A nanobody against a bacterial ParE-like toxin domain

A tryptophan is the landmark of this site on a bacterial ParE-like toxin domain-containing protein. It sits on a strand beside a phenylalanine, near a leucine-rich helix. Nothing here rests on measurement: every structure and outcome is a computed prediction.

Target: MKSETTEKFRLLFAAAPKDCQIRIRGAYRLWKKNPLHPSLRFKKVHPCLPIYSARVDLDWRAVGILEESTLIWFWVGPHQQYEALLKLLLNR

Starting nanobody: QVQLQESGGGSVQPGGSLTLSCAASGYNDDTFVMGWFRQAPGKENEGVAAILVVVGYPTYADSVKGRFTISRDNAKDTVYLRMNSLKPEDTAIYYCASKALDRGSSKTKTYWGQGTQVTVSS

Structure prediction before any mutation:
């Protein structure tokens, strides 16, 4: 599975604490090797849109959308903001 | 605060085309979705089209698929709704909407335009 990042994702990554940046990079390497690894909890999180999430650590999540076999990562951040983002996307 | 200004409404004959614009101004760096809703007389507000602005991913109501196209400019401040093959049933006030995540409060916010009239009549 190919992947890309958006400008928004890269800005959120750069603003993250350094230890979170390390964990985000680690989660990405693991996802590239085996996206089904249990620690990632990689799953579809929207009933209609091909939107997926992965676990970075206990609190942080990454979110992407699948387009033509490429996962486009567009968001990363802490759990409270992640829940708000999912609500925003579900209220279609 | 985000302000939304719609333009491009008007009257056309059935089969005609119109393009609506929605320009966003103000502070909006956490906007994730922009879209169009419409309300016909005596009917409830319905979603027409939306775009996930960070990636340009569009969605459409079944009633407009294949006829309407939502797009955005590269600055991400303006979205467009190109409406082709218009039908009398498309007659409505069309509203632009913007959905943002406020990182300070971790809550979502929805902003609405004032609306623009589209009339399709013989």
């Amino acid at each position: 599975m190919k992947s890309e990042t958006t400008e928004k994702f890269r800005l959120l990554f750069a603003a993250a604490p350094k230890d979170c940046q390390i964990r985000i990079r680690g989660a990405y390497r693991l996802w590239k090797k085996n996206p089904l690894h249990p620690s990632l909890r990689f799953k579809k999180v929207h009933p209609c849109l091909p939107i997926y999430s992965a676990r970075v650590d206990l609190d942080w999540r990454a979110v992407g959308i699948l387009e033509e076999s490429t996962l486009i990562w567009f968001w990363v951040g802490p759990h409270q903001q992640y829940e708000a983002l999912l609500k925003l996307l579900l209220n279609r | 605060q985000v302000q939304l200004q719609e333009s491009g409404g008007g009257s056309v004959q059935p089969g005609g085309s119109l393009t609506l614009s929605c320009a966003a101004s103000g502070y909006n760096d956490d906007t994730f979705v922009m879209g169009w809703f419409r309300q016909a007389p005596g009917k409830e507000n319905e979603g027409v089209a939306a775009i996930l602005v960070v990636v340009g991913y569009p969605t459409y109501a079944d009633s407009v698929k294949g006829r309407f196209t939502i797009s955005r400019d590269n600055a991400k401040d303006t979205v467009y709704l190109r409406m082709n093959s218009l039908k009398p049933e498309d007659t409505a006030i069309y509203y632009c909407a913007s959905k943002a995540l406020d990182r300070g409060s971790s809550k979502t916010k929805t902003y609405w335009g004032q609306g623009t009239q589209v009339t399709v009549s013989s």

Numbering is sequential along each chain, with no antibody scheme. Swaps are always in the nanobody, and the residues they touch are the target's. The nanobody's CDR1 loop faces K8, F74 and W75, CDR2 covers L49, I65 and F74, and CDR3 follows the helix carrying Q81, A84 and L88.

1. The first candidate makes three CDR3 swaps: L101F, R103V and S106R. L101 rests on A84, R103 grazes L12 and Q81, and S106 meets Q80 and Q81. The thing to know is that the trio greatly weakens the predicted interaction. No reliable complex emerges, perhaps because two bulkier side chains crowd the helix.

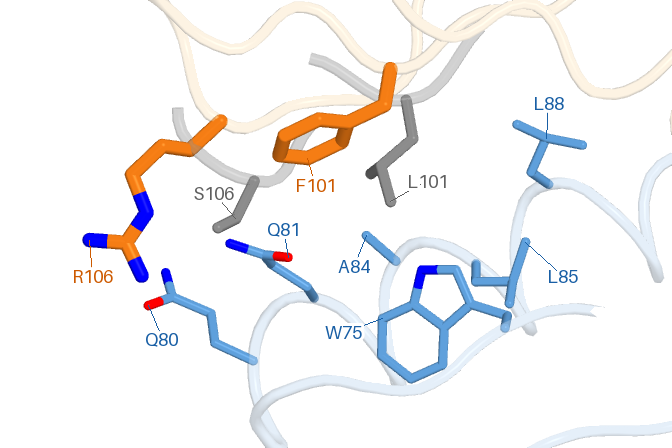
L101F and S106R, overlaid on the earlier pose near Q80, Q81 and A84, with old side chains gray, new ones orange and target residues blue. Throughout, dashed lines are the polar contacts of just the one model drawn; a bond that most other predictions lack is treated as absent in the text.

2. Next come V33Y, V54I, K99S and L101M. V33 and K99 touch L88, with K99 also hydrogen-bonding to the N91 backbone; V54 touches K8 and F74, and L101 touches A84. Predicted binding falls far below the best design so far. The placement is uncertain, though serine is probably too short to reach N91.

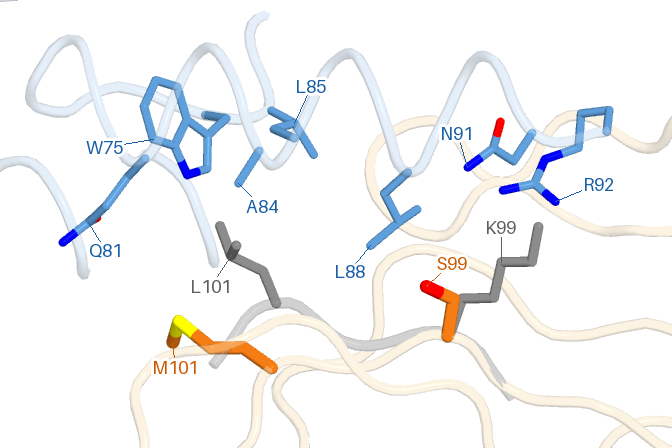
L101M and K99S, overlaid on the earlier pose near A84, L88 and N91.

3. This candidate combines F32L, S105D, S106G and T108R. In CDR1, F32 nestles among K8, F74, W75, L85 and L88. S105 has no steady partner, S106 meets Q80 and Q81, and T108 meets A84 and L88. Of the two designs, the better predicted binder is the existing one. L32 keeps only K8 and L88, and G106 merely brushes the helix. R108 adds K87, and nanobody V55 and L101 gain contacts, but these apparently cannot offset the losses, including the ring's packing.

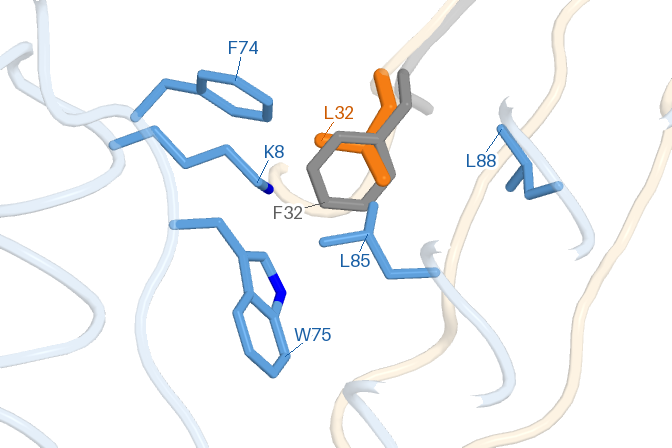
F32L beside K8, F74, W75, L85 and L88.

4. F32W and L101E alter the residues against W75 and A84, while S105L and S106G change a free serine and the one against Q80 and Q81. The computed verdict is that the set hurts binding badly. With no dependable pose, an oversized ring and a charge beside nonpolar A84 are only suspects.

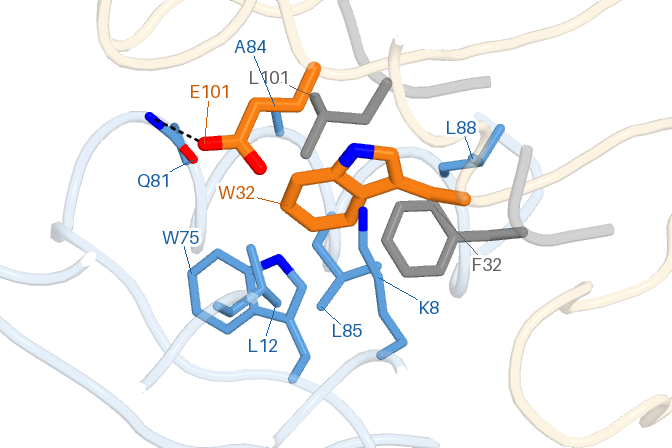
F32W and L101E near W75, A84 and L88.

5. V33W, K99D and T108Y replace three residues that all touch L88. Together they sharply weaken the modelled interaction, leaving no trustworthy pose. Two large rings may not fit, and aspartate cannot donate a hydrogen bond as lysine does.

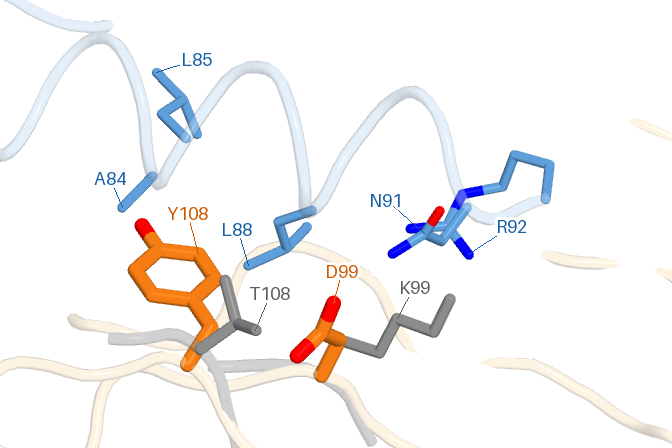
T108Y and K99D, overlaid on the earlier pose near A84, L88 and N91.

6. K99R and T108V change CDR3's link to L88 and the N91 backbone, and its contact with A84 and L88. This candidate is predicted to outperform the starting design, and both swaps carry forward. R99 keeps lysine's contacts and also lies against N91, while V108 touches only L88. Arginine's longer reach and valine's nonpolar surface could each help.

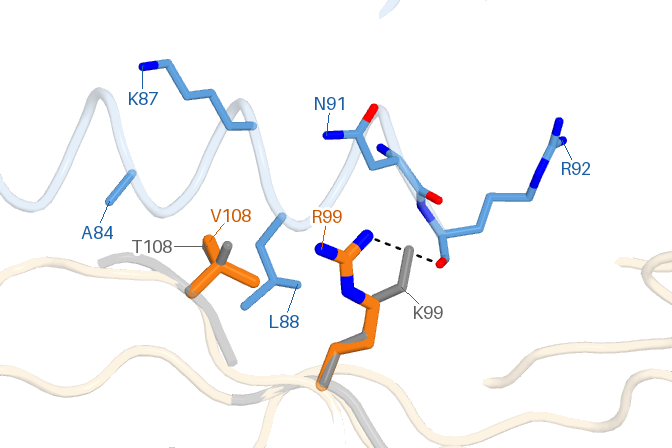
K99R and T108V near A84, L88 and N91.

7. In CDR2, Y57K and T59N replace a ring spanning L49, P50 and I65 and a threonine on L49. S106F and V108I enlarge the residues on Q80, Q81 and L88. The best design so far is by far the better predicted binder. The candidate has no convincing placement; trading a ring for a charge on a nonpolar patch may contribute.

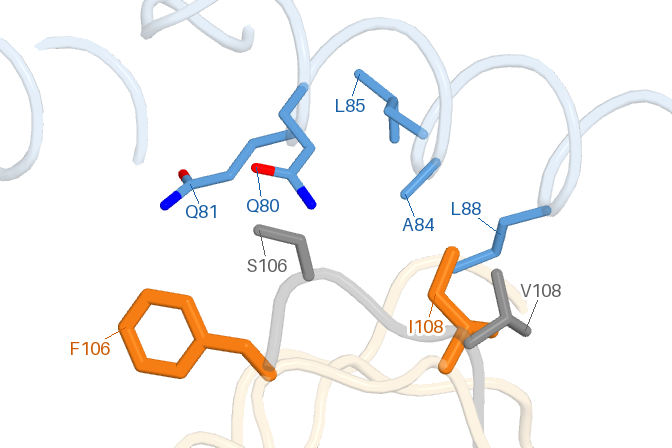
S106F and V108I, overlaid on the earlier pose near Q80, Q81 and L88.

8. F32Y adds a hydroxyl to the ring against F74 and W75, V54P replaces the valine on K8 and F74, and T110I changes a residue with no steady contact. In the model, the combination seems very harmful to binding. No pose is reliable enough to show why.

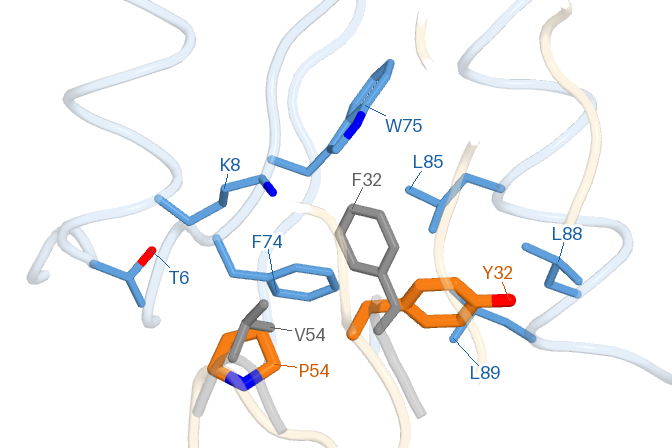
F32Y and V54P near K8, F74 and W75.

9. L52F enlarges the CDR2 leucine on F74, alongside R103K at L12 and Q81 and S106Q at Q80 and Q81. These swaps are expected to weaken the interaction greatly. The complex is poorly defined, and crowding beside F74 is one possibility.

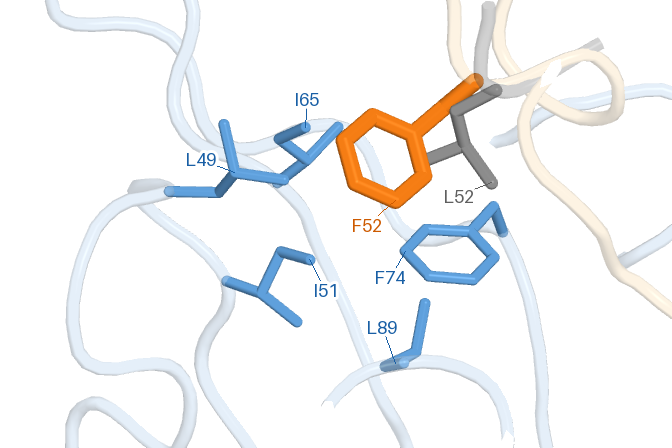
L52F near L49, I65 and F74.

10. Y57L removes the ring on L49, P50 and I65, and R99K restores lysine at L88 and N91. Predicted binding trails the best design so far by a wide margin. L57 reaches only L49, nanobody L52 loses F74, and K99 keeps its hydrogen bond but no longer lies against N91. Thinner packing at both ends of the interface is the likely cost.

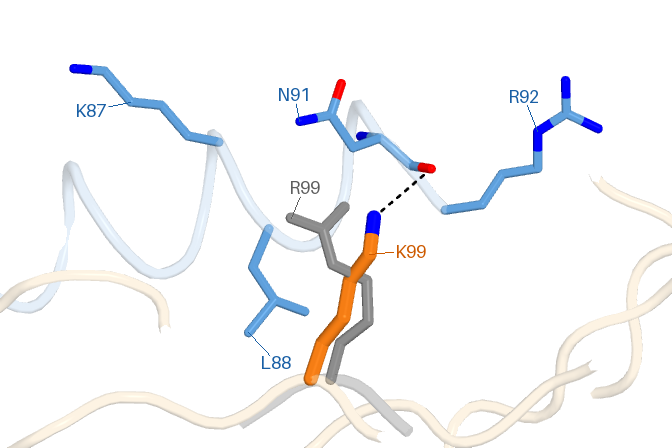
R99K beside K87, L88, N91 and R92.

11. R103P replaces the arginine on L12 and Q81, and V108T restores threonine at L88. Neither design is the clearly better predicted binder, so the swaps are dropped. P103 only skims K8 and nanobody S106 loses Q81, while T108 regains A84 and L101 adds L85. The tie hints that R99 matters more than V108, though R103P clouds the comparison.

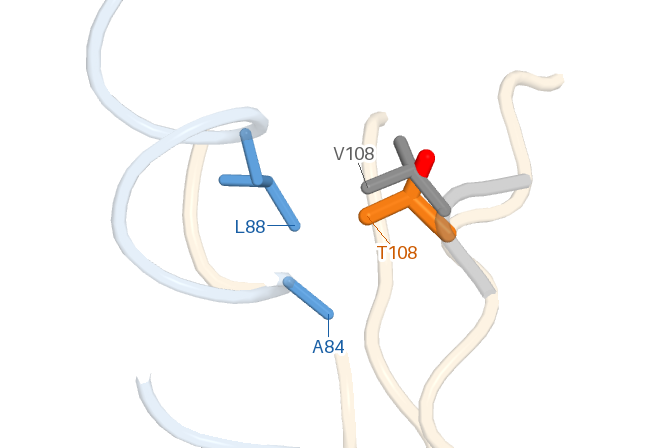
V108T beside A84 and L88.

12. D29P removes a salt bridge and a backbone hydrogen bond to K8. It comes with V54W at K8 and F74, Y57M at L49, P50 and I65, and R103P at L12 and Q81. The set seems to hurt computed binding severely. No credible pose remains, plausibly because all three loops are disturbed at once.

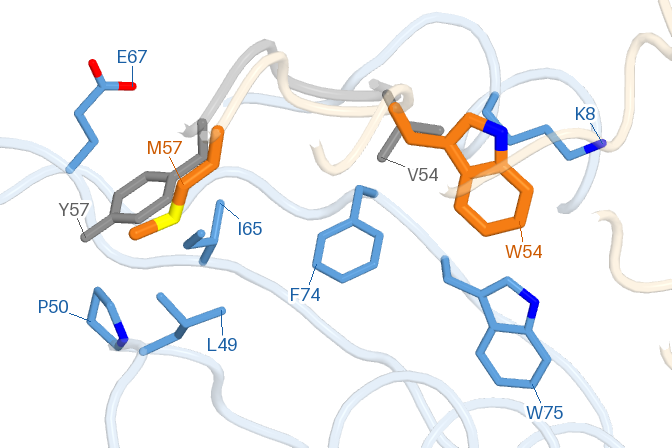
V54W and Y57M near K8, P50, I65 and F74.

13. R99K and V108D change two residues on L88, the first also bonded to N91. The pair weakens the predicted interaction. Both still touch L88, but packing on N91 goes, nanobody V33 loses L88 and S106 loses Q81. A carboxylate against leucine is probably unfavorable, and the shorter lysine may add to the loss.

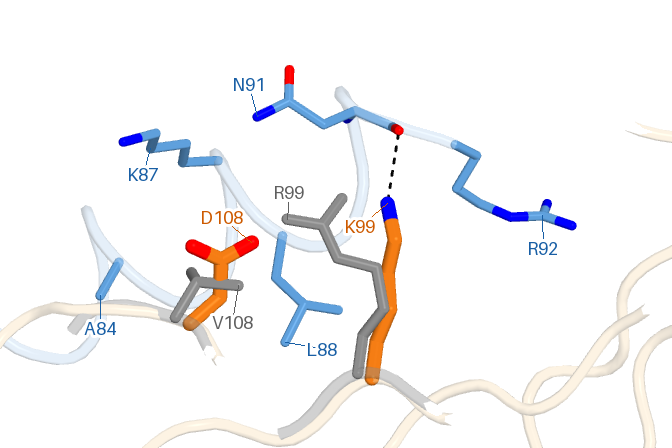
R99K and V108D near A84, L88 and N91.

14. D30N neutralizes a salt bridge to K8, T31I changes a residue without a steady partner, V54P sits at K8 and F74, and R103E reverses the charge at L12 and Q81. The candidate outperforms the best design so far in predicted binding, and all four swaps stay. N30 hydrogen-bonds to K8, P54 keeps valine's contacts, and nanobody L52 gains I65; I31 and E103 make no steady contact. Proline may stiffen CDR2 usefully, but it also appears in candidate 8, so it cannot be credited alone.

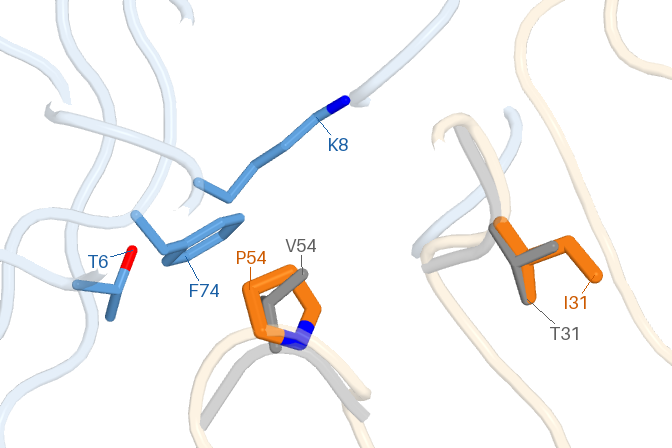
V54P and T31I near T6, K8 and F74.

15. Y57N replaces the ring now on I65 and E67, and L101V shortens the leucine on A84. The best design so far is much the stronger predicted binder. The candidate finds no secure pose, perhaps because both smaller side chains leave gaps.

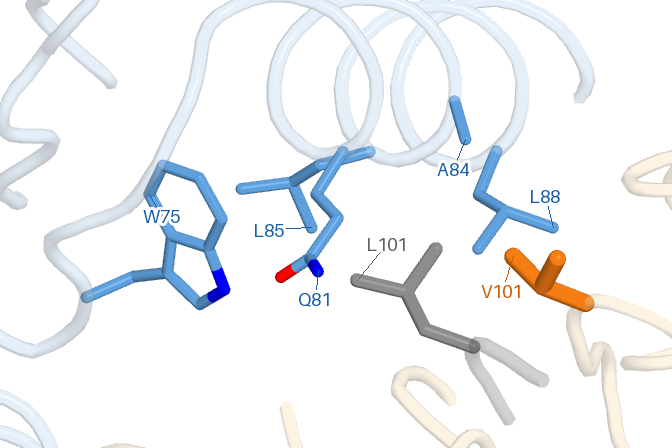
L101V near Q81, A84 and L88.

16. L52I reshapes the leucine on I65 and F74. In CDR3, R99S replaces the arginine now bonded to the L88 backbone, L101P sits at A84, and S106A at Q80 and Q81. The set looks very damaging to modelled binding. The pose is unresolved, but lost reach and a proline-distorted loop are plausible causes.

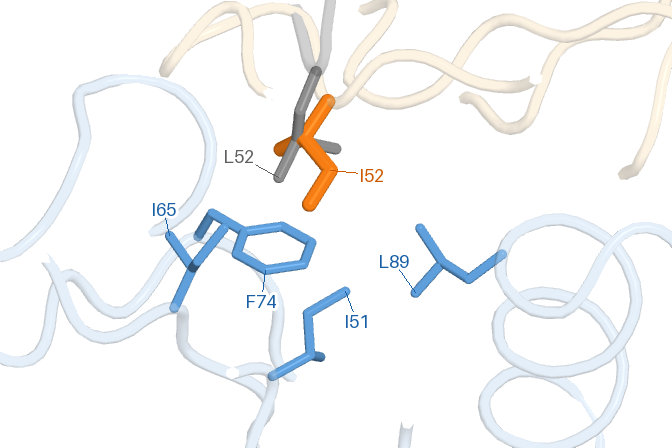
L52I near I51, I65, F74 and L89.

17. L52I, again at I65 and F74, is paired with A100V, where alanine only grazes L88. The pair weakens the predicted interaction. I52 loses F74 and just brushes L49, I51, I65 and L89, while V100 remains marginal. Nanobody R99 gains a hydrogen bond to the N91 backbone and E103 a salt bridge to K8, yet these apparently do not compensate. Isoleucine's earlier branch may fit less well than leucine's.

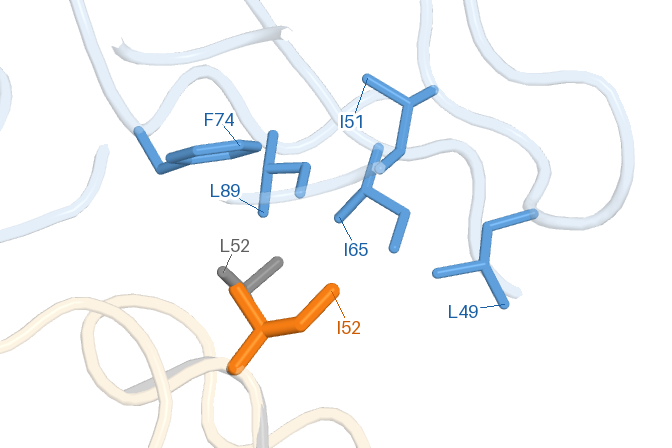
L52I beside L49, I51, I65, F74 and L89.

18. F32Y, in the pocket by F74 and W75, comes with S106A at Q80 and Q81 and K109Y, which has no steady partner to lose. Predicted binding falls far short of the best design so far. Without a dependable pose, the cause stays open.

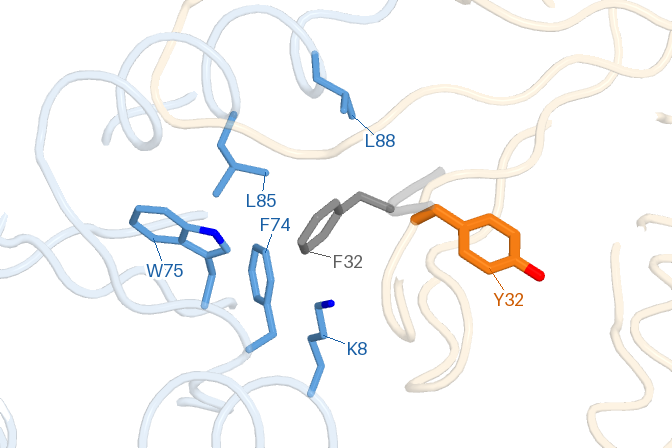
F32Y, overlaid on the earlier pose near K8, F74, W75 and L88.

19. F32Y, at the same pocket, is joined by N28T and G104E, both at positions without steady contacts. Of the two designs, the better predicted binder is this candidate, and all three swaps are kept. Y32 touches K8, W75, L85 and L88 but not F74, nanobody P54 loses K8, and T28 and E104 stay free. The contacts do not explain the gain. Tyrosine is evidently tolerated here, so candidates 8 and 18 probably suffer from their other swaps or their context.

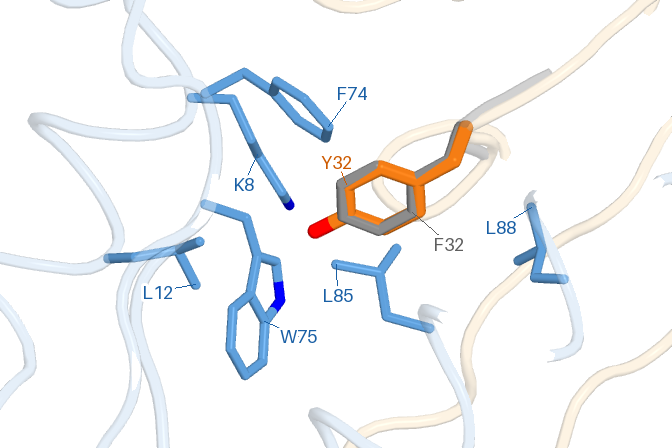
F32Y beside K8, F74, W75, L85 and L88.

Candidate 19 is the best design overall, with a confidently modelled interface and far better predicted binding than the start. It carries N28T, D30N, T31I, F32Y, V54P, K99R, R103E, G104E and T108V.

Final nanobody: QVQLQESGGGSVQPGGSLTLSCAASGYTDNIYVMGWFRQAPGKENEGVAAILVPVGYPTYADSVKGRFTISRDNAKDTVYLRMNSLKPEDTAIYYCASRALDEESSKVKTYWGQGTQVTVSS

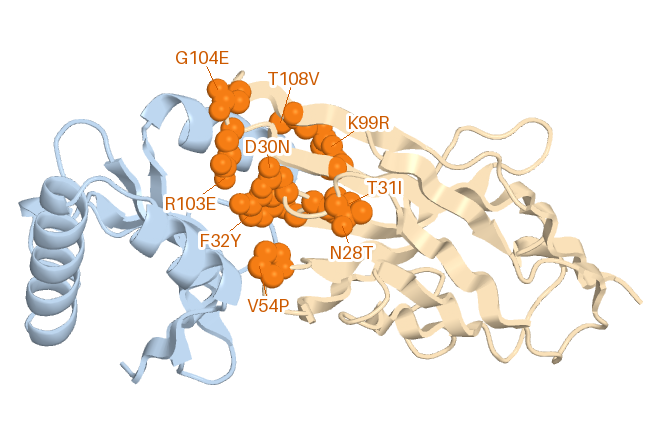
The final complex, with the target pale blue, the nanobody pale orange and side chains that differ from the start as orange spheres.

Because swaps always arrive in groups, each preference is an inference. The predictions favor phenylalanine or tyrosine at nanobody position 32, against the target's K8, W75, L85 and L88, with D29 and N30 hydrogen-bonding to K8. In CDR2, they favor leucine at 52 and compact residues at 54 and 55 over the target's I65 and F74, plus the broad ring of Y57. Along the target's helix, they favor arginine at 99, leucine at 101, serine at 106, and valine or threonine at 108. They disfavor large rings at 33, 52, 54 and 108, shorter side chains at 57 and 99, and acidic residues against the target's nonpolar A84 and L88.